Interviewer: What is the target?

Designer: A hydroxymyristoyl-ACP dehydratase from Gammaproteobacteria, or possibly one domain of it. The binder is a nanobody.

Interviewer: Here are the starting sequences.

Target: MTVTNNAASHRISDQHPALPGHFPNRPIVPAVVILSTLFNELADKYPNWQLCGIKKLKLLLPLQANQAFTVSFDDIKNNGLRFKCWIEDPTPMPIEAATPSTLMAEGHLKLKPARV

Nanobody: QVQLVESGGGLVQTGDSLRLSCAASGRTSSISKMGWFRQAPGKERELVAAIYWDDGSTYYADFAKGRFTISRDNAKNMLYLRMSSLKPEDTAVYYCAARARIIVGGELYRINYWGQGTQVTVSS

Modelled complex:
Amino acid sequence: MTVTNNAASHRISDQHPALPGHFPNRPIVPAVVILSTLFNELADKYPNWQLCGIKKLKLLLPLQANQAFTVSFDDIKNNGLRFKCWIEDPTPMPIEAATPSTLMAEGHLKLKPARV
Amino acid sequence: QVQLVESGGGLVQTGDSLRLSCAASGRTSSISKMGWFRQAPGKERELVAAIYWDDGSTYYADFAKGRFTISRDNAKNMLYLRMSSLKPEDTAVYYCAARARIIVGGELYRINYWGQGTQVTVSS
Repeated sequence: MTVTNNAASHRISDQHPALPGHFPNRPIVPAVVILSTLFNELADKYPNWQLCGIKKLKLLLPLQANQAFTVSFDDIKNNGLRFKCWIEDPTPMPIEAATPSTLMAEGHLKLKPARV
Repeated sequence: QVQLVESGGGLVQTGDSLRLSCAASGRTSSISKMGWFRQAPGKERELVAAIYWDDGSTYYADFAKGRFTISRDNAKNMLYLRMSSLKPEDTAVYYCAARARIIVGGELYRINYWGQGTQVTVSS
């Protein structure tokens, strides 16, 4: 069975205020910035739900400034929502027919229905 | 699945301009990049120009810089390539391509879809 979810691409500018002083030539994006991006996408895609907490967060690879990543969400189950973050391929338009993506982060959010 | 249909090719003279169009249909919300490739007889298919779907930034091959312009119409799911100052060396089949994100079994893949191509012939 094939399941397709919405996926959007995000990029954290090397001018982001949270980045100065870490890695001047290729700053590493702090986890809180990645999470803030994730929470904004959650609010846009699931307006009838509110974030209650984070059950799990696993950071597998560092994210550099200006490196694009994609967030994907599973279906909401039992007031929970699993997510994954994937590093985007920087190649402008590769000719290879299909390539797997590299998992950067994953986790599990706790949600509750939004008040009307 | 994404379907791509090119149009706008033809026979033109050196120095002419030509605009190629590509209509995208199907699951277009999964597209992350679109671009134009070309293939001349006896040569490998090569990237001409690409546009990143999320932020609209563009890429051009060296031979295309200053002469070709890639653009899009998101509302109509159209991709364009305006080619100017055409040369005989630009003679090729031009292909529209879309790279889409798809999730299968919890894994994200990036896959290419191709149009059938449109012939551009530039006579001297």

Where is the site?

Designer: It spans the target's N-terminal segment, strand residues such as Thr70, Ser72 and Trp86, and a proline-rich stretch from Glu88 to Ser101. Numbering is sequential along each chain, with no antibody scheme. All structures and binding outcomes here are computer predictions, not measurements.

Interviewer: The starting nanobody is our template. The first mutant combines Gly35Val in CDR1 with Tyr109Thr and Asn112Leu in CDR3. What do the old residues touch?

Designer: On the target, Gly35 grazes Met93, Tyr109 rests on Pro100, and Asn112 hydrogen-bonds to the backbone from Pro94 to Ala97. The mutant is expected to be a much weaker binder. It has no reliable docked structure, so contacts cannot tell us which edit is responsible.

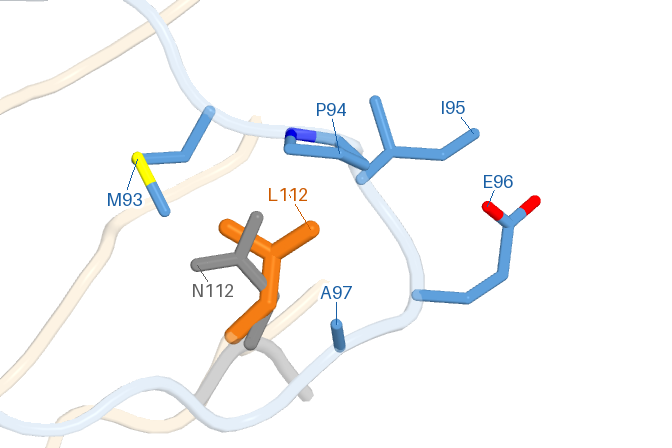
Asn112Leu near target residues Met93 to Ala97, with the old side chain gray, the new one orange and the target blue. Dashes in these pictures mark polar contacts in a single prediction; the text goes by what most predictions agree on, which may be fewer bonds.

Interviewer: What about Tyr109Trp alone, enlarging the ring that lies on the target's Pro100?

Designer: That is expected to be a stronger binder, and it becomes the template. Tryptophan covers target Ala98 and Thr99 as well as Pro100, so its broader face probably buries more of this strand. Binder Asp54 also gains a hydrogen bond to target Ser9.

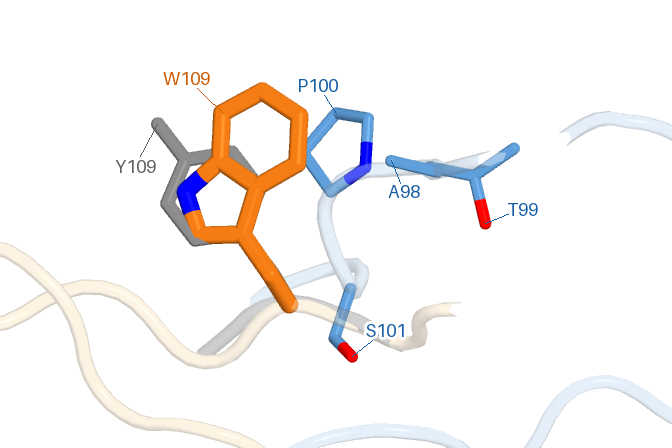
Tyr109Trp with target residues Ala98 to Ser101.

Interviewer: Next is Arg110Pro in CDR3. The arginine forms a salt bridge with target Glu88, pairs backbones with Thr99 and hydrogen-bonds to Ser101.

Designer: A weaker binder is expected. Proline only brushes the target, and those bonds disappear. It has neither a positive charge nor a backbone NH, which likely explains the loss.

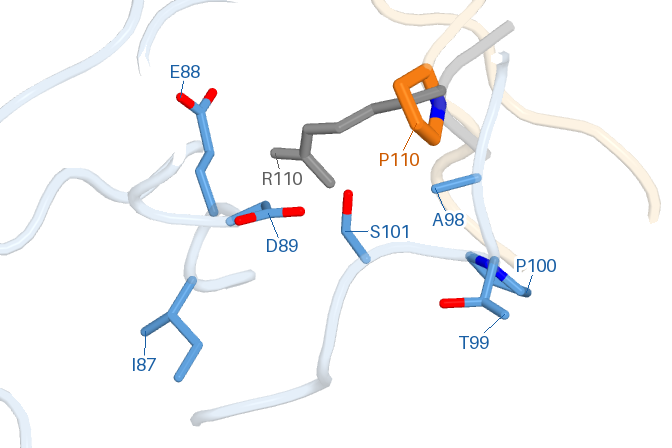
Arg110Pro with target residues including Glu88, Thr99 and Ser101.

Interviewer: And Ile103Leu with Leu108Glu, both in CDR3?

Designer: Ile103 skims the target's N-terminus and Ser72, while Leu108 lies against target Trp86 and bonds to Ser101 through its backbone. The pair is expected to give a stronger binder, and both edits join the template. Leu103 settles onto Ser72. Glu108 keeps the packing and backbone pairing while hydrogen-bonding to target Thr70 and Ser101, whose hydroxyls plausibly suit a carboxylate. Binder Glu107 also gains a salt bridge to target Lys84. This mutant alone cannot divide the credit.

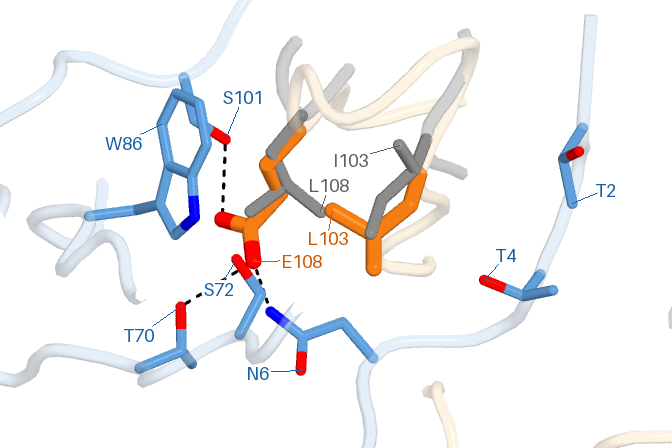
Leu108Glu and Ile103Leu with target residues including Thr70, Ser72, Trp86 and Ser101.

Interviewer: Now Ser30Gly in CDR1 and Ile111Leu in CDR3, where the old residues lean on target Asn5 and Ala98, respectively.

Designer: Expected binding is about the same, so the template stays. Glycine gives up most of the Asn5 contact, while leucine still sits on Ala98, as one might expect from a swap between similar nonpolar groups.

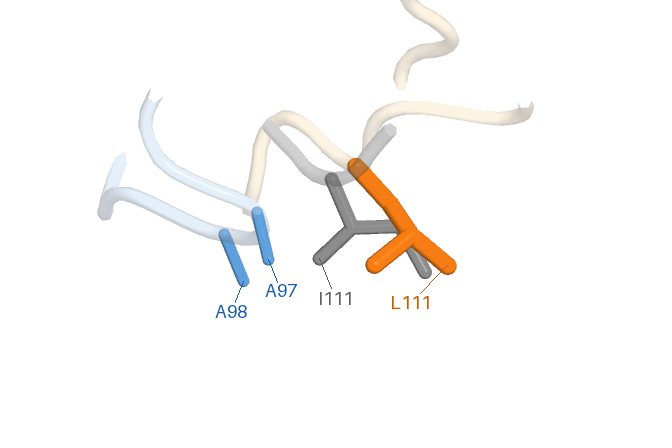
Ile111Leu with target Ala97 and Ala98.

Interviewer: Suppose we revert with Leu103Ile and Glu108Leu, and add Asn112Thr?

Designer: Leu103 touches target Ser72, Glu108 bonds to Thr70 and Ser101, and Asn112 holds the backbone from Pro94 to Ala97. This combination is expected to be a weaker binder. The Ser72 contact loosens, the Thr70 hydrogen bond goes, and threonine keeps only the bonds to Glu96 and Ala97. Any of those losses could contribute.

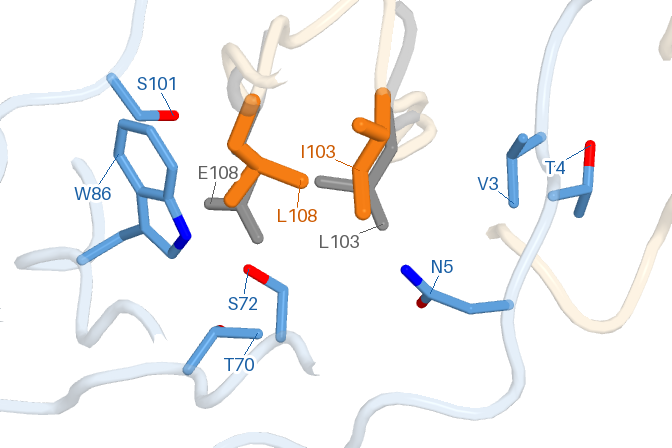
Glu108Leu and Leu103Ile with target residues including Thr70, Ser72, Trp86 and Ser101.

Interviewer: What does Gly35Tyr do? That glycine has only a glancing contact with target Met93.

Designer: It is expected to make a much weaker binder. Tyrosine reaches Met93, but framework Leu47 and Arg45 lose their contacts with target Met93 and Ile95, and binder Lys33 loses its bond to target Thr91. The glycine probably leaves room for this loop to nestle in. Crowding could explain the earlier mutant with valine here too.

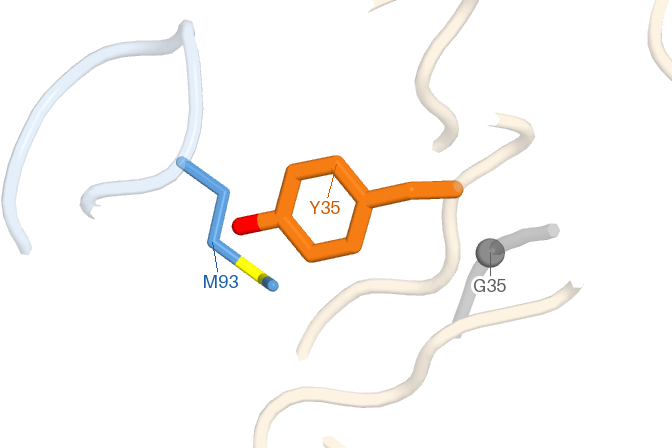
Gly35Tyr with target Met93.

Interviewer: Its neighbour also just grazes target Met93. How does Met34Gln fare?

Designer: No real change in binding is expected, and we keep the template. Glutamine stays just as distant. This position usually faces a nanobody's core, which may be why the interface hardly responds.

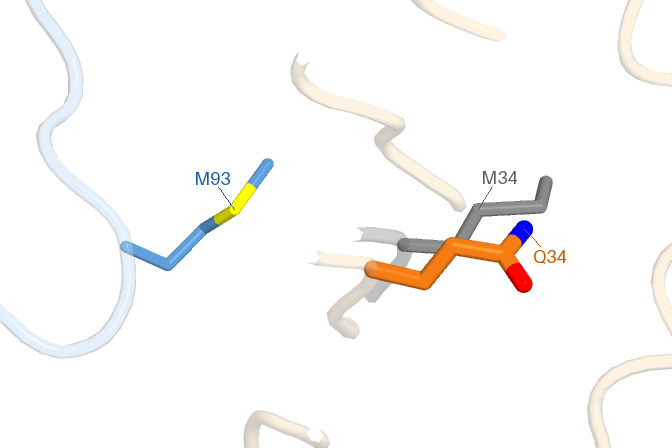
Met34Gln with target Met93.

Interviewer: Then Ser29Met in CDR1, where serine is only just within reach of target Ala7?

Designer: It is expected to be neither a stronger nor a weaker binder, so it is not kept. The longer side chain still only brushes Ala7, apparently finding no surface to settle on.

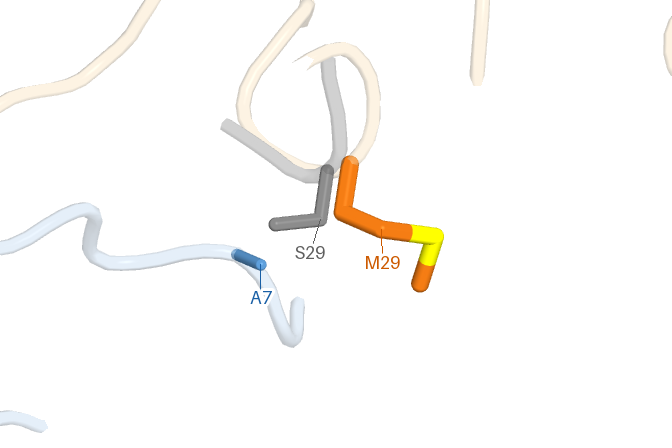
Ser29Met with target Ala7.

Interviewer: Take Arg27Trp and Ser32Lys in CDR1, together with Arg101Ala in CDR3.

Designer: Arg27 rests on target Asn5, and Ser32 is at the fringe of Glu88. Binder Arg101 touches target Ala7 and Thr70, bonds to the Ala7 backbone and forms a salt bridge with Glu88. The mutant is expected to be a stronger binder, and all three edits enter the template. Trp27 spreads over target Val3, Thr4 and Asn5. Lys32 hydrogen-bonds to Ser9 and the backbone of Asn6 and Ala7, while Ala101 pairs backbones with Asn6. Removing the arginine may let the N-terminal segment lie closer, outweighing the lost salt bridge, though no edit is tested alone.

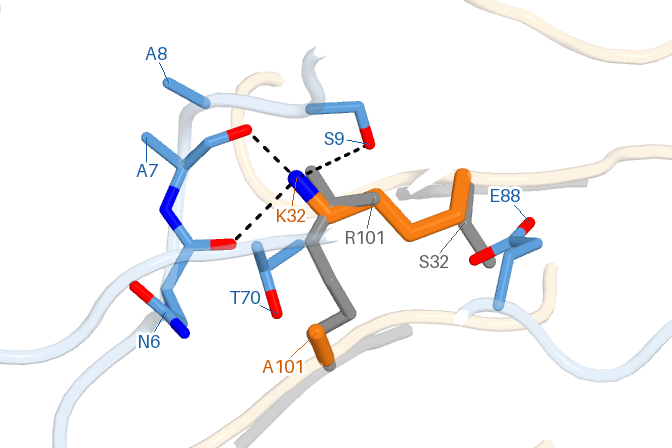
Arg101Ala and Ser32Lys with target residues Asn6 to Ser9, Thr70 and Glu88.

Interviewer: In CDR2, Asp55 forms a salt bridge with target Arg11. What happens with Asp55Ser?

Designer: Expected binding holds about level, and the template stands. Serine scarcely reaches Arg11, so the bridge seems dispensable, perhaps because it is exposed to water. A new bridge from binder Lys33 to target Glu88 may also compensate.

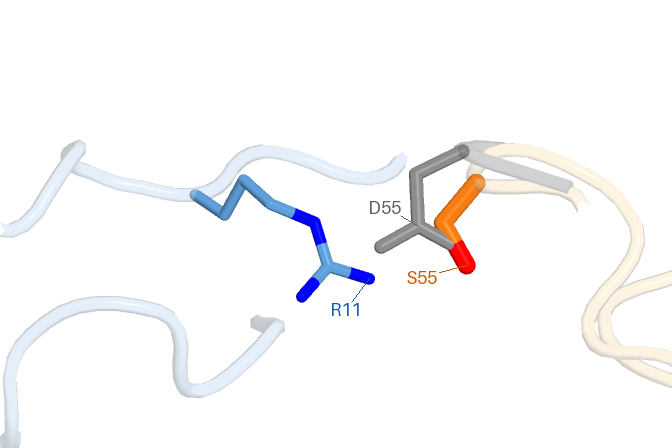
Asp55Ser with target Arg11.

Interviewer: How about Glu108Leu with Arg110Pro? Glu108 now bonds to target Asn6, Thr70 and Ser101, and Arg110 to Glu88, Thr99 and Ser101.

Designer: Together they are expected to give a weaker binder. Leucine keeps the packing and backbone bonds but loses the hydrogen bonds to Asn6 and Thr70, and proline again makes little contact. The result fits proline's earlier showing, so leucine's share is unclear from this pair.

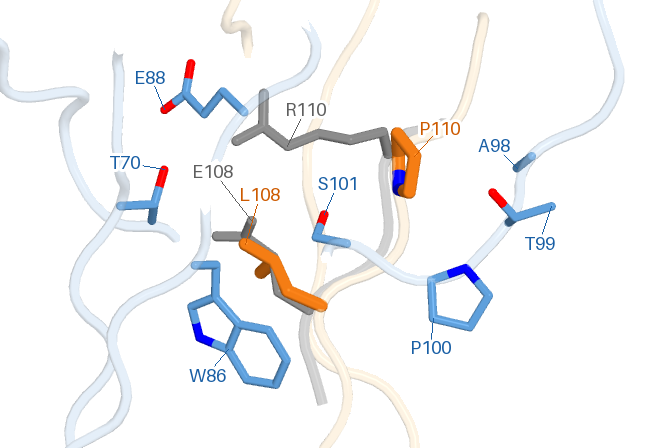
Glu108Leu and Arg110Pro with target residues including Thr70, Trp86, Glu88, Thr99 and Ser101.

Interviewer: Consider Ala101Pro and Val104Ala in CDR3. Ala101 pairs backbones with target Asn6, and Val104 sits against Met1 and Val3.

Designer: Here too we expect a weaker binder. Proline loses the Asn6 bond, and alanine reaches only Met1. Binder Trp27 and Ser29 also let go of target Asn5, suggesting a looser hold on the whole segment. Either edit could be responsible.

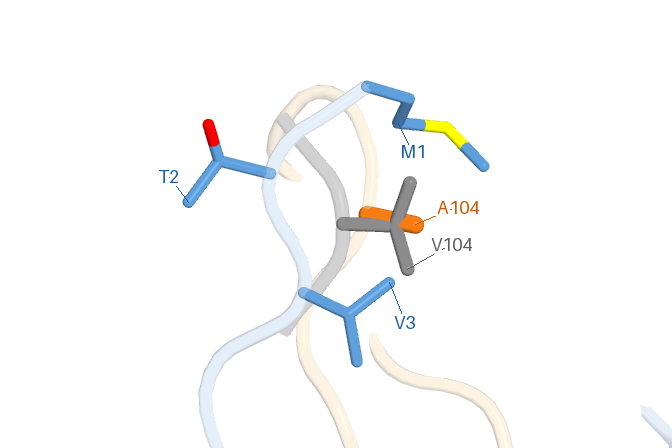
Val104Ala with target Met1, Thr2 and Val3.

Interviewer: And Lys32Tyr with Trp109Thr? The lysine bonds to target Asn6, Ala7 and Ser9, and the tryptophan covers Ala98 to Pro100.

Designer: That mutant is expected to be a weaker binder. Tyrosine touches Ser9 and bonds to target Glu88, but abandons the backbone bonds. Threonine seems too small to cover the strand, and binder Trp27 loses its packing as well. Both edits plausibly cost something.

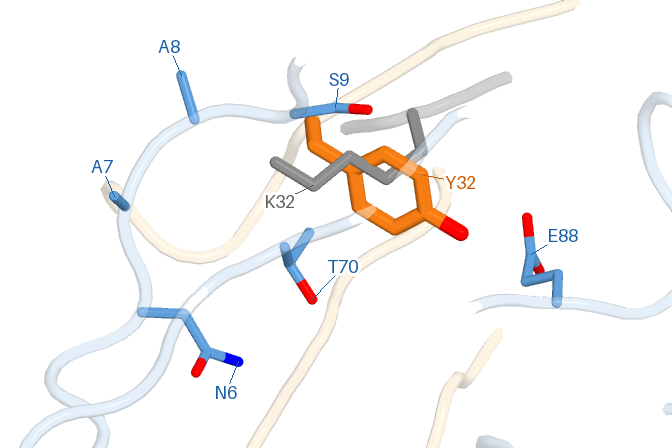
Lys32Tyr with target residues Asn6 to Ser9, Thr70 and Glu88.

Interviewer: What about Arg99Ala in CDR3?

Designer: The binder's Arg99 lies along target Met93 and Pro94 and hydrogen-bonds to Thr99 and the Glu96 backbone. Without it, a much weaker binder is expected, and no dependable docked structure emerges. Arginine probably anchors this loop, packing with its stem and bonding with its tip in a way alanine cannot.

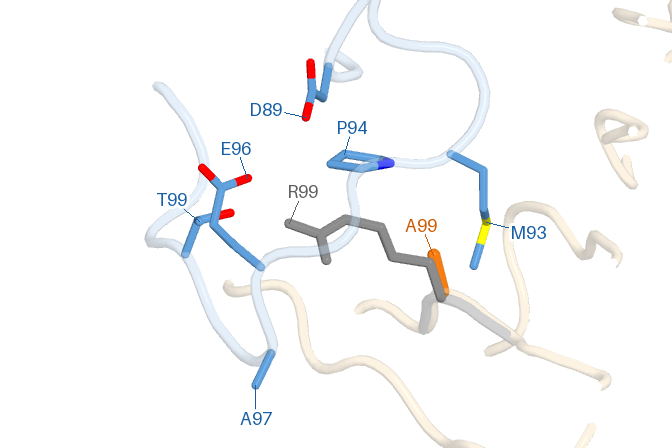
Arg99Ala, overlaid on the template's pose, with target residues including Met93, Pro94, Glu96 and Thr99.

Interviewer: What of Glu108Leu by itself, replacing the side chain that bonds to target Asn6, Thr70 and Ser101?

Designer: It is expected to be a weaker binder. Leucine still lies on target Trp86 and keeps the backbone pairing, but the Asn6 and Thr70 hydrogen bonds go, and several CDR1 contacts with the N-terminal segment slip. This isolates a predicted preference for glutamate, probably because it ties that segment to the neighbouring strands.

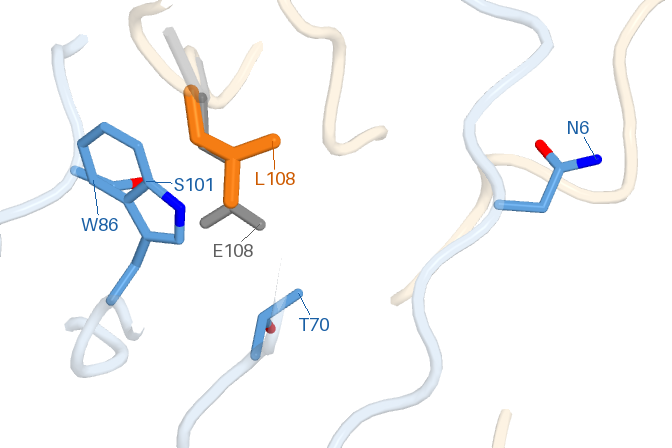
Glu108Leu with target Asn6, Thr70, Trp86 and Ser101.

Interviewer: And Asn112Leu alone, where asparagine bonds to the target backbone from Pro94 to Ala97?

Designer: Expected binding is essentially unchanged, so the template remains. Leucine keeps the backbone pairing with Ala97 and lies against Ile95, Glu96 and Ala97, apparently trading hydrogen bonds for packing. That points toward the other edits in the first mutant, although the template has changed since.

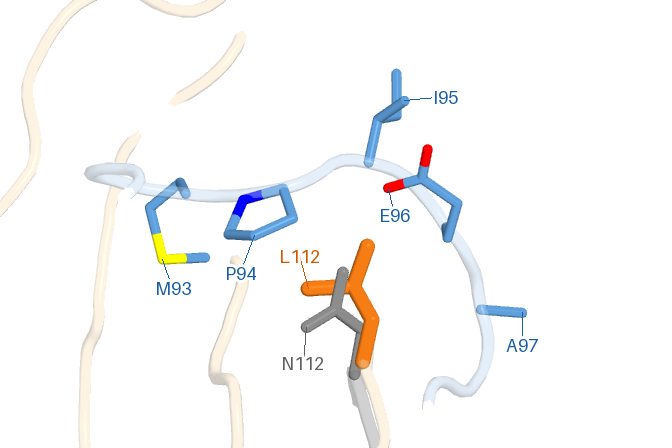
Asn112Leu with target residues Met93 to Ala97.

Interviewer: Val104 touches target Met1 and Val3. Does Val104Leu alter anything?

Designer: It is expected to bind about as well, and is not adopted. Leucine keeps Val3 but loses Met1, so the extra carbon seems to add nothing useful.

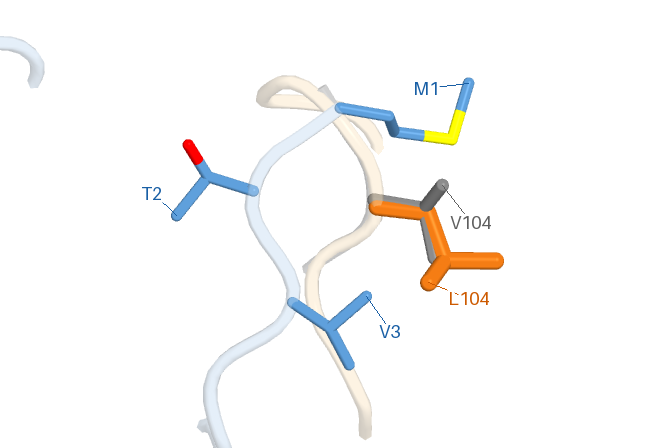
Val104Leu with target Met1, Thr2 and Val3.

Interviewer: And Asp55Glu, lengthening the acid that pairs with target Arg11?

Designer: Again, no clear difference in binding is expected. Glutamate touches Arg11 without a salt bridge, and binder Asp54 loses its own bridge to that residue. As with serine, these charge pairs appear to matter little.

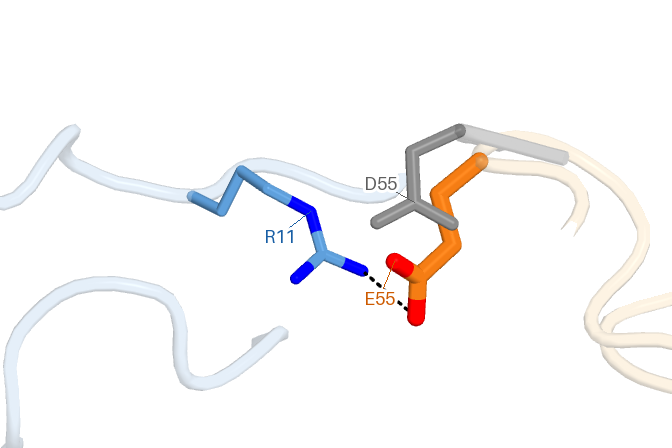
Asp55Glu with target Arg11.

Interviewer: Which design is best overall?

Designer: The template carrying Arg27Trp, Ser32Lys, Arg101Ala, Ile103Leu, Leu108Glu and Tyr109Trp. It is expected to be a much stronger binder than the starting nanobody, though confidence in its modelled interface is only moderate.

Its sequence is: QVQLVESGGGLVQTGDSLRLSCAASGWTSSIKKMGWFRQAPGKERELVAAIYWDDGSTYYADFAKGRFTISRDNAKNMLYLRMSSLKPEDTAVYYCAARAAILVGGEEWRINYWGQGTQVTVSS

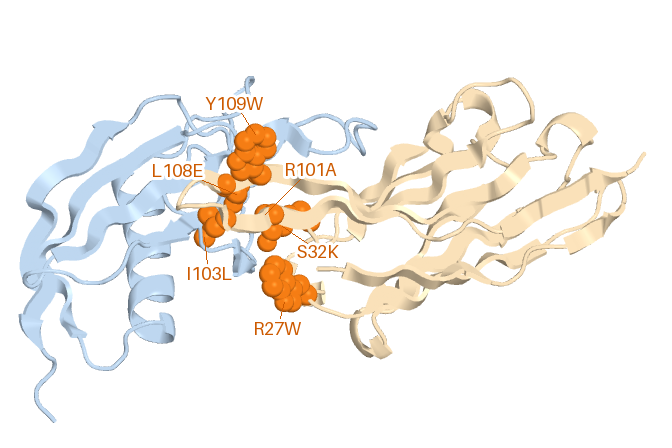
The whole final complex, with the target pale blue, the binder pale orange and the side chains that differ from the start as orange spheres.

Interviewer: So what does this target want from a binder?

Designer: The predictions favor a cradle for its proline-rich loop, with binder Arg99 as an anchor and glycine at 35 leaving room for Phe37, Arg45 and Leu47 to meet target Met93 and Ile95. In CDR3 they favor glutamate at 108 for the target's polar groups, a broad aromatic at 109 over target Ala98 to Pro100, and arginine at 110, pairing backbones with target Thr99 and reaching Glu88.

For the target's N-terminal segment, they favor binder Trp27, Lys32 and Ala101 as a set, with nonpolar residues at 103 and 104. Binder positions 29, 34, 55 and 112 tolerate some change. Avoid bulk at 35, shortening Arg99, leucine at 108 and proline at 110. Threonine at 109 and proline at 101 also look risky, though both appear only in combinations.